# Side-chain changes in a minibinder against a Bradyrhizobium mobilization protein

A tryptophan, with its broad indole ring, marks one end of the binding site on this mobilization protein from Bradyrhizobium. From there a largely helical surface runs past leucines, a methionine and a phenylalanine, with charged residues among and around them. The binder is a 64-residue minibinder with two helices.

Target sequence: MSDISAARSDTDELARRRSLAAARQSRETERGALLQKLIQTENKALELRDWVARQETKEQDGLSPEMRRLIVWAKELLCDMERFLLPAELSELLEARDLFPETDELADPLGDPPPLRPWGR

Starting design: QSSSSDLSDLLELRLDFYDFALDELERAGDDGSEARRARAARLRSARRSARRWWQAEQRLQSSS

This is the structural model for those sequences.
């Protein structure tokens, strides 16, 4: 009884440690992907803001009605992008994703479990 | 004119942003806030409009 429980406990612990390591790797991938998307969104918003600003320095009596509608449409997109990037909105996003918790429950005090490779130290 | 790739870039930018923003709003969940639901509804409407324009542009390209 106790020998079977001890062997089962060791197998369960290795499986748990490997699950934690996989979760840490997945979290690192998600951190990178999210950061890339945020930087990309900010860069695109800056490009759009610069474009809108240049249109607004032009003589307004020379703009066609089609061009005026395009500028309004571009400003609506820019407004949505800039609101999304506000610090309060980003804080809610980061909390919902739980990617940077104050307590790291995925940490393994014993380090990484043995790799699948026979000589993978 | 040769501005077809510029229109494609703009349509792609709109779709990419609204897809990203809506995915993140869904992950944050519905707290029952009317303001969050109204914002999500407006963003969905904007994405739907961007997709209709993209579909219309695709039909013009395939018919030429």
């Amino acid at each position: 009884m106790s020998d079977i429980s001890a062997a089962r406990s060791d197998t369960d612990e290795l499986a748990r440690r490997r699950s934690l390591a996989a979760a840490r790797q997945s979290r690192e991938t998600e951190r990178g992907a999210l950061l890339q998307k945020l930087i990309q969104t900010e860069n695109k918003a800056l490009e759009l803001r610069d474009w809108v600003a240049r249109q607004e320095t032009k003589e307004q009596d020379g703009l066609s009605p089609e061009m005026r509608r395009l500028i309004v449409w571009a400003k609506e997109l820019l407004c949505d992008m800039e609101r999304f990037l506000l610090p309060a909105e980003l804080s809610e996003l980061l909390e919902a994703r739980d990617l940077f918790p104050e307590t790291d429950e995925l940490a393994d005090p014993l380090g990484d479990p043995p790799p699948l490779r026979p000589w993978g130290r | 004119q040769s501005s077809s790739s510029d229109l494609s870039d703009l349509l792609e930018l709109r779709l990419d942003f609204y897809d990203f923003a809506l995915d993140e709003l869904e992950r944050a969940g519905d707290d029952g806030s009317e303001a969050r639901r109204a914002r999500a509804a407006r963003l969905r409407s904007a994405r739907r409009s961007a997709r209709r324009w993209w579909q219309a542009e695709q039909r013009l390209q395939s018919s030429s």

All structures and effects described here come from computation, and none from experiment.

At the start, the binder's first helix lays Leu10, Leu13, Arg14, Phe17, Tyr18, Phe20, Ala21, Glu24 and Arg27 along the target, from target Trp73 to target Arg97. The second helix adds salt bridges from Arg36 and Arg39, and its Trp53 rests against target Trp73. Every change is made in the binder, and each variant is compared with the working design, the best one up to that point.

## R27W

Against the target, R27W makes for a worse predicted binder. Binder Arg27, on the first helix, lies against target Arg97, bringing two positive charges close together. Tryptophan removes that apparent repulsion and still touches Arg97, so the contacts do not explain the loss. Arg27 is retained.

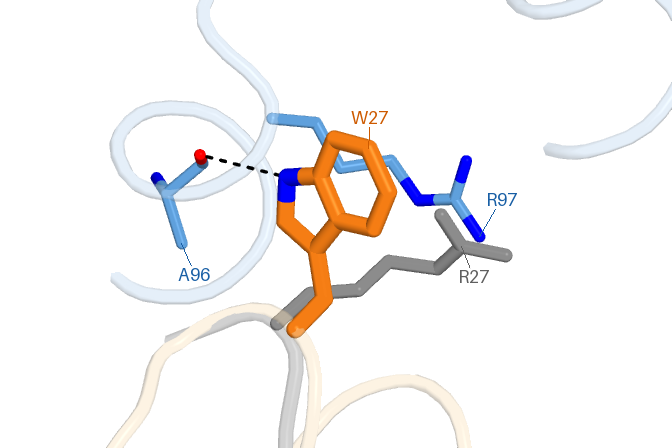
R27W beside target Ala96 and Arg97, with the old side chain in gray, the new one in orange and target residues in blue. Only one of the repeated predictions is pictured each time, with dashes for its possible hydrogen bonds; the discussion ignores those that don't recur across predictions.

## F17I

The predicted consequence of F17I is greatly weakened binding. Binder Phe17 sits in the middle of the first helix, against target Thr41, Leu77, Asp80, Met81 and Phe84. With isoleucine, the binder cannot be placed reliably on the target. A shorter, β-branched side chain probably cannot fill the space that the flat ring occupies.

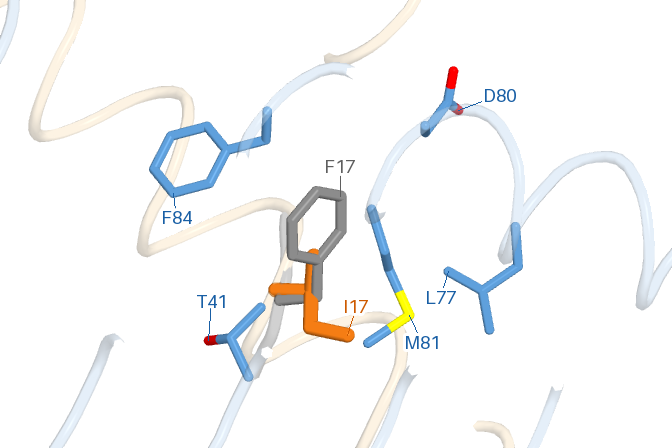
F17I overlaid on the earlier design's pose, with target Thr41, Leu77, Asp80, Met81 and Phe84.

## F17M and E24P

The expectation is that F17M with E24P weakens binding. Besides replacing the central ring, this variant removes binder Glu24, which lies against target Phe84 and Leu93 and forms a salt bridge with Arg97. No dependable pose emerges. Methionine may be a poor substitute for the ring, and proline both removes the charge and tends to disrupt a helix, but their effects cannot be separated.

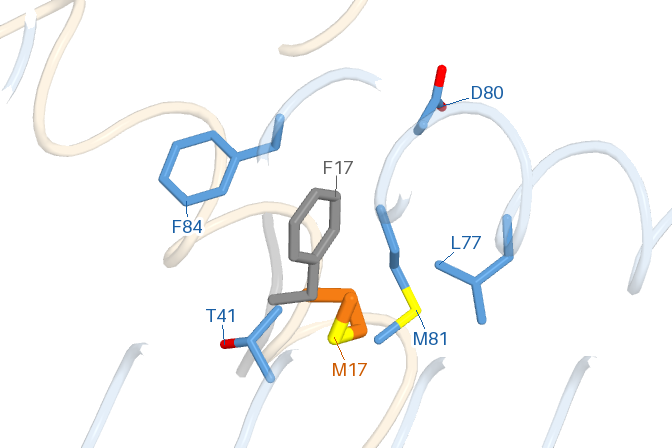
F17M superimposed on the earlier design's pose, among target Thr41, Leu77, Asp80, Met81 and Phe84.

## R27E

The net predicted result of R27E is poorer binding. Glutamate offers a charge opposite to that of target Arg97, yet it only rests against that residue and forms no salt bridge. Elsewhere, binder Trp53 loses contact with target Trp73. Since tryptophan also fares worse here, the neighboring positive charges appear to be less of a liability than they look.

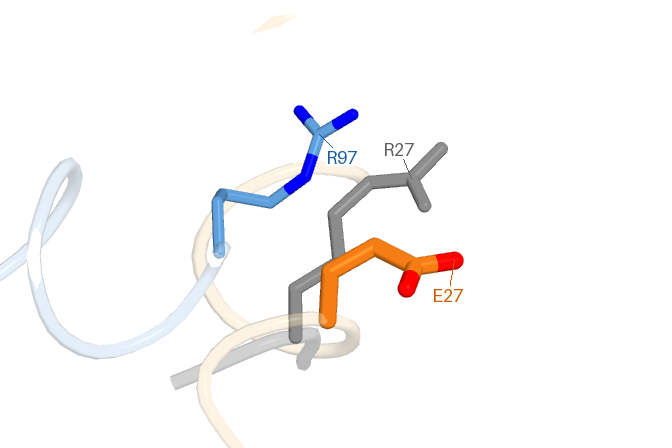
R27E next to target Arg97.

## F20K and E24D

When introduced into this binder, F20K and E24D are predicted to impair binding severely. Binder Phe20 nestles among target Leu34, Lys37, Leu38 and Phe84, and the variant has no trustworthy pose. Lysine would bring a positive charge into a mostly nonpolar patch next to Lys37, while aspartate may be too short to keep the Glu24 salt bridge with target Arg97. Either change could be responsible.

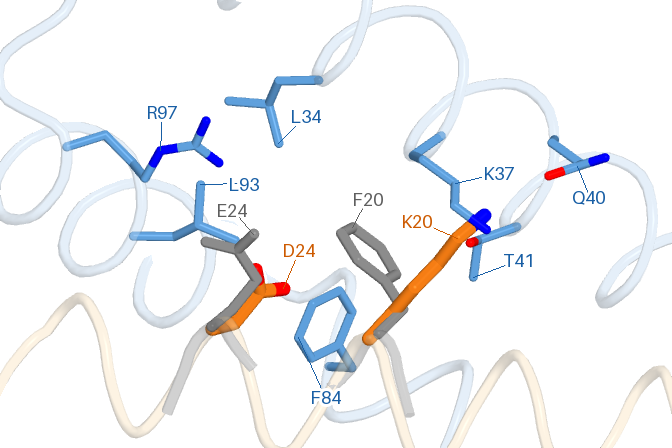
F20K and E24D overlaid on the earlier design's pose, with target Leu34, Lys37, Gln40, Thr41, Phe84, Leu93 and Arg97.

## L10A

Against the target, L10A makes for an essentially unchanged binder in the prediction. Binder Leu10, early in the first helix, touches target Trp73, whereas alanine makes no lasting contact. Binder Arg14 gains a hydrogen bond to the Trp73 backbone and a salt bridge with target Glu76, while binder Arg36 loses its bridge to target Glu92. Either these shifts balance or the leucine contributes little. The working design keeps Leu10.

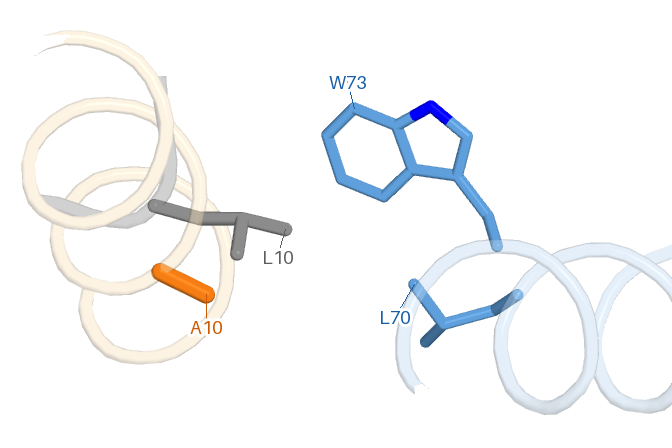
L10A near target Leu70 and Trp73.

## A28D

The computed consequence of A28D is preserved binding. Alanine and aspartate at this first-helix position both merely graze target Ala96, and a site so peripheral can plausibly leave a charge in solvent. New contacts of binder Arg39 with target Glu89 and binder Leu43 with target Asp80 bring no clear advantage. The change is not adopted.

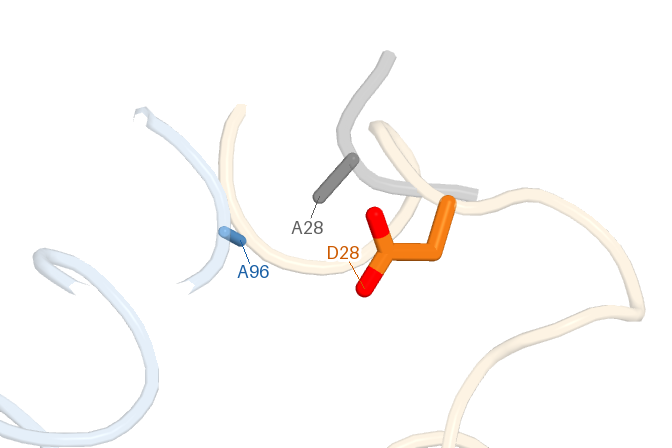
A28D beside target Ala96, with the old binder superimposed on the new pose.

## F17V

F17V is expected to weaken binding sharply. Valine is smaller still than isoleucine, and again no reliable pose replaces the one in which binder Phe17 meets target Thr41, Leu77, Asp80, Met81 and Phe84. The two single substitutions suggest that nonpolar character is not enough here, and that the size and shape of the ring matter.

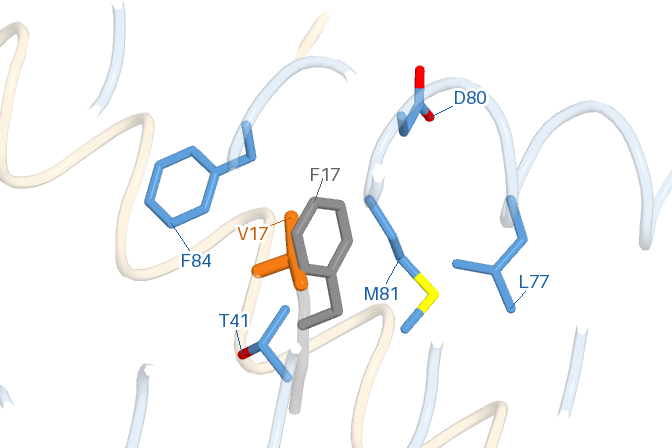
F17V among target Thr41, Leu77, Asp80, Met81 and Phe84.

## S2L and L25Y

The overall prediction for S2L with L25Y is improved binding. Neither original residue holds a persistent contact with the target. In the binder's N-terminal loop, Leu2 now lies against target Met67 and Leu70, and on the first helix Tyr25 reaches target Phe84. Binder Leu10 moves from target Trp73 to Leu70, and binder Arg14 engages the Trp73 backbone and Glu76.

Added nonpolar coverage at both ends of the site is a plausible cause, although this variant cannot assign credit to either change. Both enter the working design.

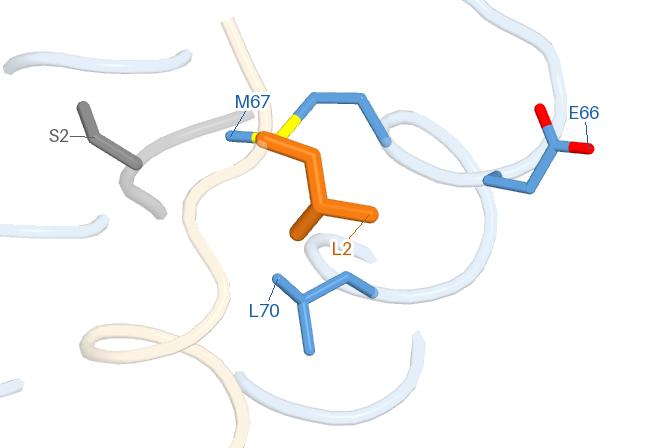
S2L with target Glu66, Met67 and Leu70, the old binder being overlaid on the new pose.

## L7Q and R42K

When introduced together, L7Q and R42K impair predicted binding. Binder Leu7 only brushes target Leu70, and glutamine gives up that contact. On the second helix, Lys42 keeps the salt bridge that Arg42 makes with target Asp80 in the working design, without the close approach to target Arg83.

Binder Arg14, however, loses its polar links to target Trp73 and Glu76, and binder Glu24 parts from target Leu93. The loss may reflect a shift along the interface and cannot be traced to one change. Neither is kept.

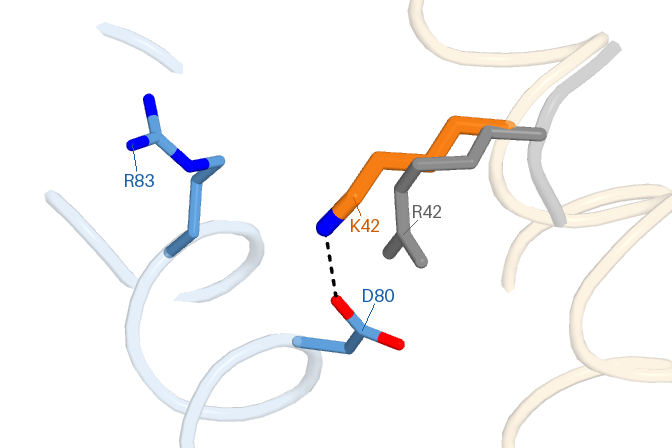
R42K near target Asp80 and Arg83.

## A21L and A28V

Against the target, A21L with A28V makes for a much worse modelled binder. Leu21 touches target Phe84, as the alanine does, and Val28 sits more firmly on target Ala96. Their neighbors lose contacts: binder Phe20 with target Leu38, Glu24 with target Leu34, and Tyr25 with target Phe84. The extra bulk may hold the first helix away from the surface, though which position is responsible remains open. Both alanines stay.

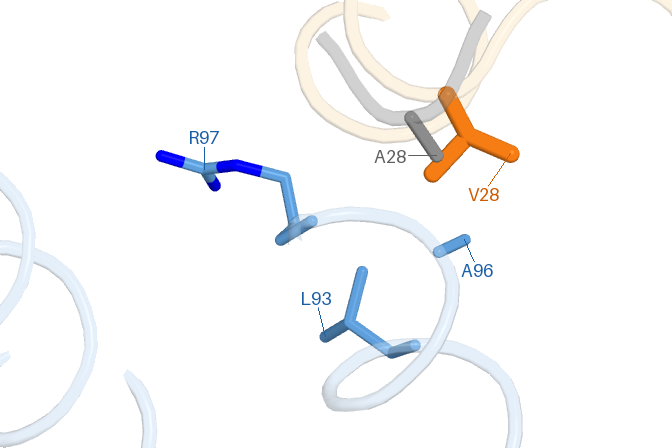
A28V beside target Leu93, Ala96 and Arg97.

## A46R

The predicted consequence of A46R is strengthened binding. Binder Ala46, on the second helix, has no stable contact with the target. Arginine reaches target Glu76 and Asp80, lying against both and forming salt bridges with them, while binder Arg42 gives up its bridge to Asp80. These acids are one helical turn apart, a spacing that seems well suited to a long side chain with a broad, positive tip. Arg46 joins the working design.

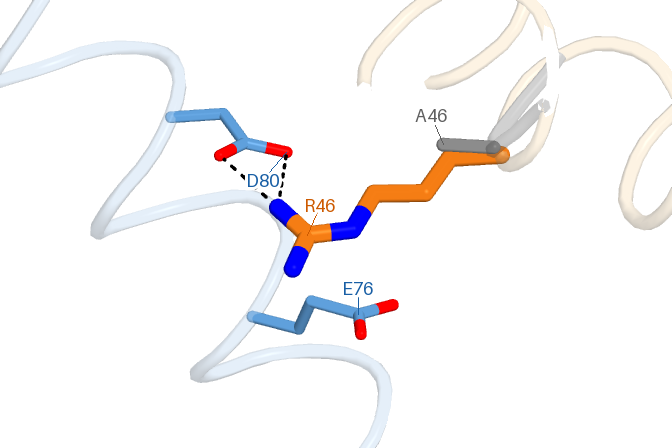
A46R with target Glu76 and Asp80.

## R42H

The calculations suggest that R42H weakens binding. Binder Arg42 now lies near the like charge of target Arg83, and histidine trades this for a hydrogen bond to target Asp80. Farther away, binder Leu10 loses a contact with target Trp51. The local exchange looks favorable and does not account for the result, so arginine is retained.

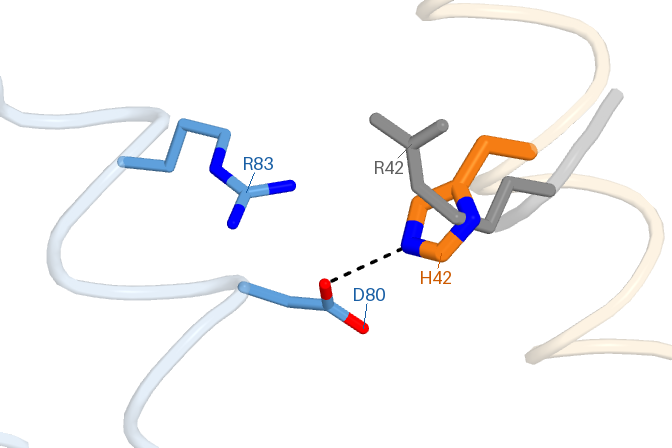
R42H near target Asp80 and Arg83.

## Y25L and R46A

On balance, Y25L with R46A gives poorer predicted binding. Both changes restore starting residues. Leu25 just skims target Leu93 where the tyrosine rests on Phe84, and Ala46 abandons the salt bridges to target Glu76 and Asp80. Binder Leu10 also leaves target Trp51, and binder Arg14 loses its polar links to target Trp73 and Glu76. The result agrees with the benefit of A46R alone but does not isolate the role of Tyr25. The working design is unchanged.

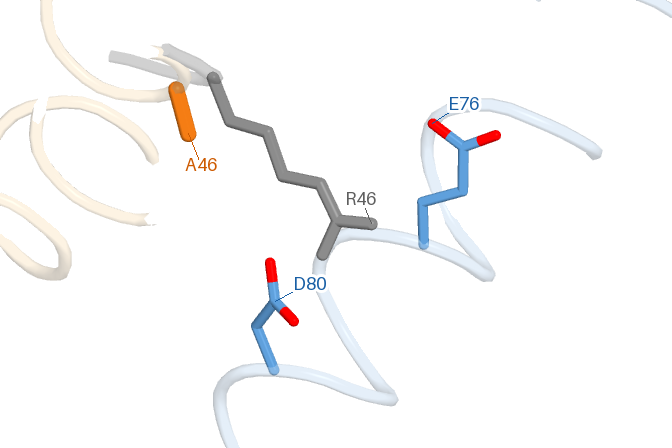
R46A beside target Glu76 and Asp80.

## L2S

When introduced into this binder, L2S has no appreciable effect on predicted binding. Serine gives up the contacts of Leu2 with target Met67 and Leu70, and binder Tyr25 also comes away from target Phe84. Neither interaction appears essential in this background. The earlier gain from S2L with L25Y may therefore owe more to the tyrosine, though not necessarily through its contact with Phe84. Leu2 remains in the working design.

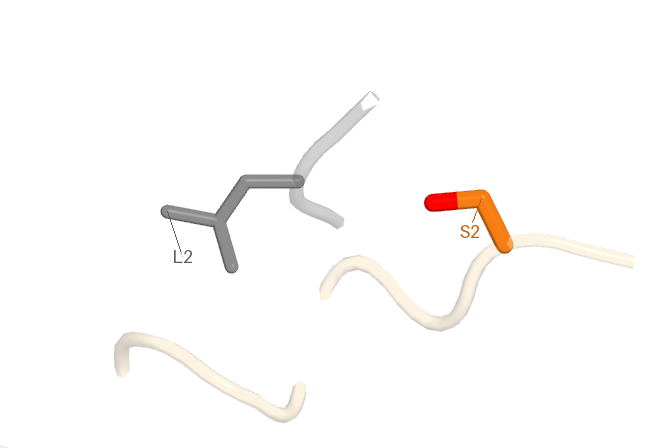
L2S, with the old binder overlaid on the new pose and no target residue near enough to be drawn.

## R14A

Against the target, R14A makes for a better predicted binder. Binder Arg14 lies against target Trp73 and Leu77, hydrogen-bonds to the Trp73 backbone and forms a salt bridge with Glu76. Alanine keeps only the nonpolar contacts. Binder Arg46 then takes over the backbone hydrogen bond and settles against Trp73, and binder Arg42 regains its bridge to target Asp80 while clearing Arg83. Binder Leu10 loses target Trp51, and Phe17 loses target Leu77.

A likely reading is that Arg14 and Arg46 compete for the same patch, and that a small residue on the first helix lets the second helix fit better. Ala14 is adopted.

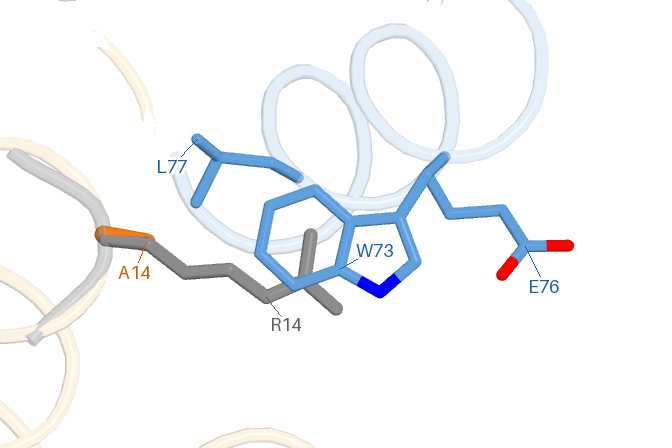
R14A with target Trp73, Glu76 and Leu77.

## The final design

The best design overall carries S2L, R14A, L25Y and A46R. It is predicted to bind far better than the starting design, and its interface is modelled with confidence.

Final design: QLSSSDLSDLLELALDFYDFALDEYERAGDDGSEARRARAARLRSRRRSARRWWQAEQRLQSSS

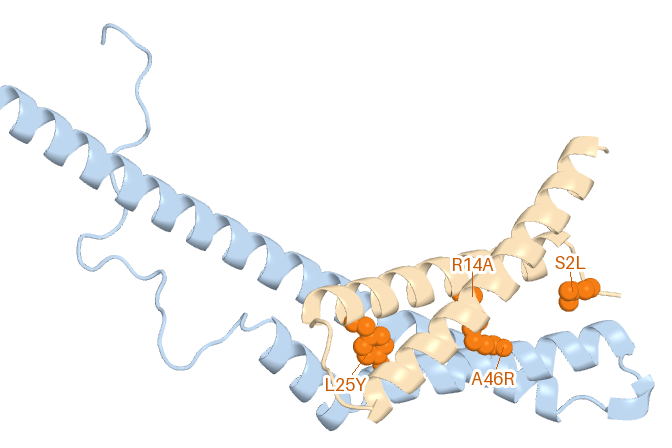
The whole final complex, with the target in pale blue, the binder in pale orange and side chains that differ from the start as orange spheres.

## What the target asks of a binder

The predictions favor an aromatic core on the first helix. Binder Phe17, against target Thr41, Asp80, Met81 and Phe84, has the clearest support. Phe20 covers the patch around target Leu34 and Leu38, and Glu24 pairs with target Arg97, although both are changed only in combination. Tyr18, never varied, hydrogen-bonds to target Asp80.

On the second helix, the predictions favor arginine at position 46, spanning target Glu76 and Asp80, with a small residue at position 14 to leave it room near target Trp73. They also support keeping Arg27 and Arg42, and more tentatively Tyr25, which ends up against target Leu93. Binder positions 2 and 10 tolerate smaller residues, and position 28 accepts aspartate.

The predictions disfavor small branched side chains at position 17, lysine at 20 with aspartate at 24, methionine at 17 with proline at 24, and added bulk at 21 and 28 together. They also caution against replacing an arginine merely because it lies near a positive charge on the target.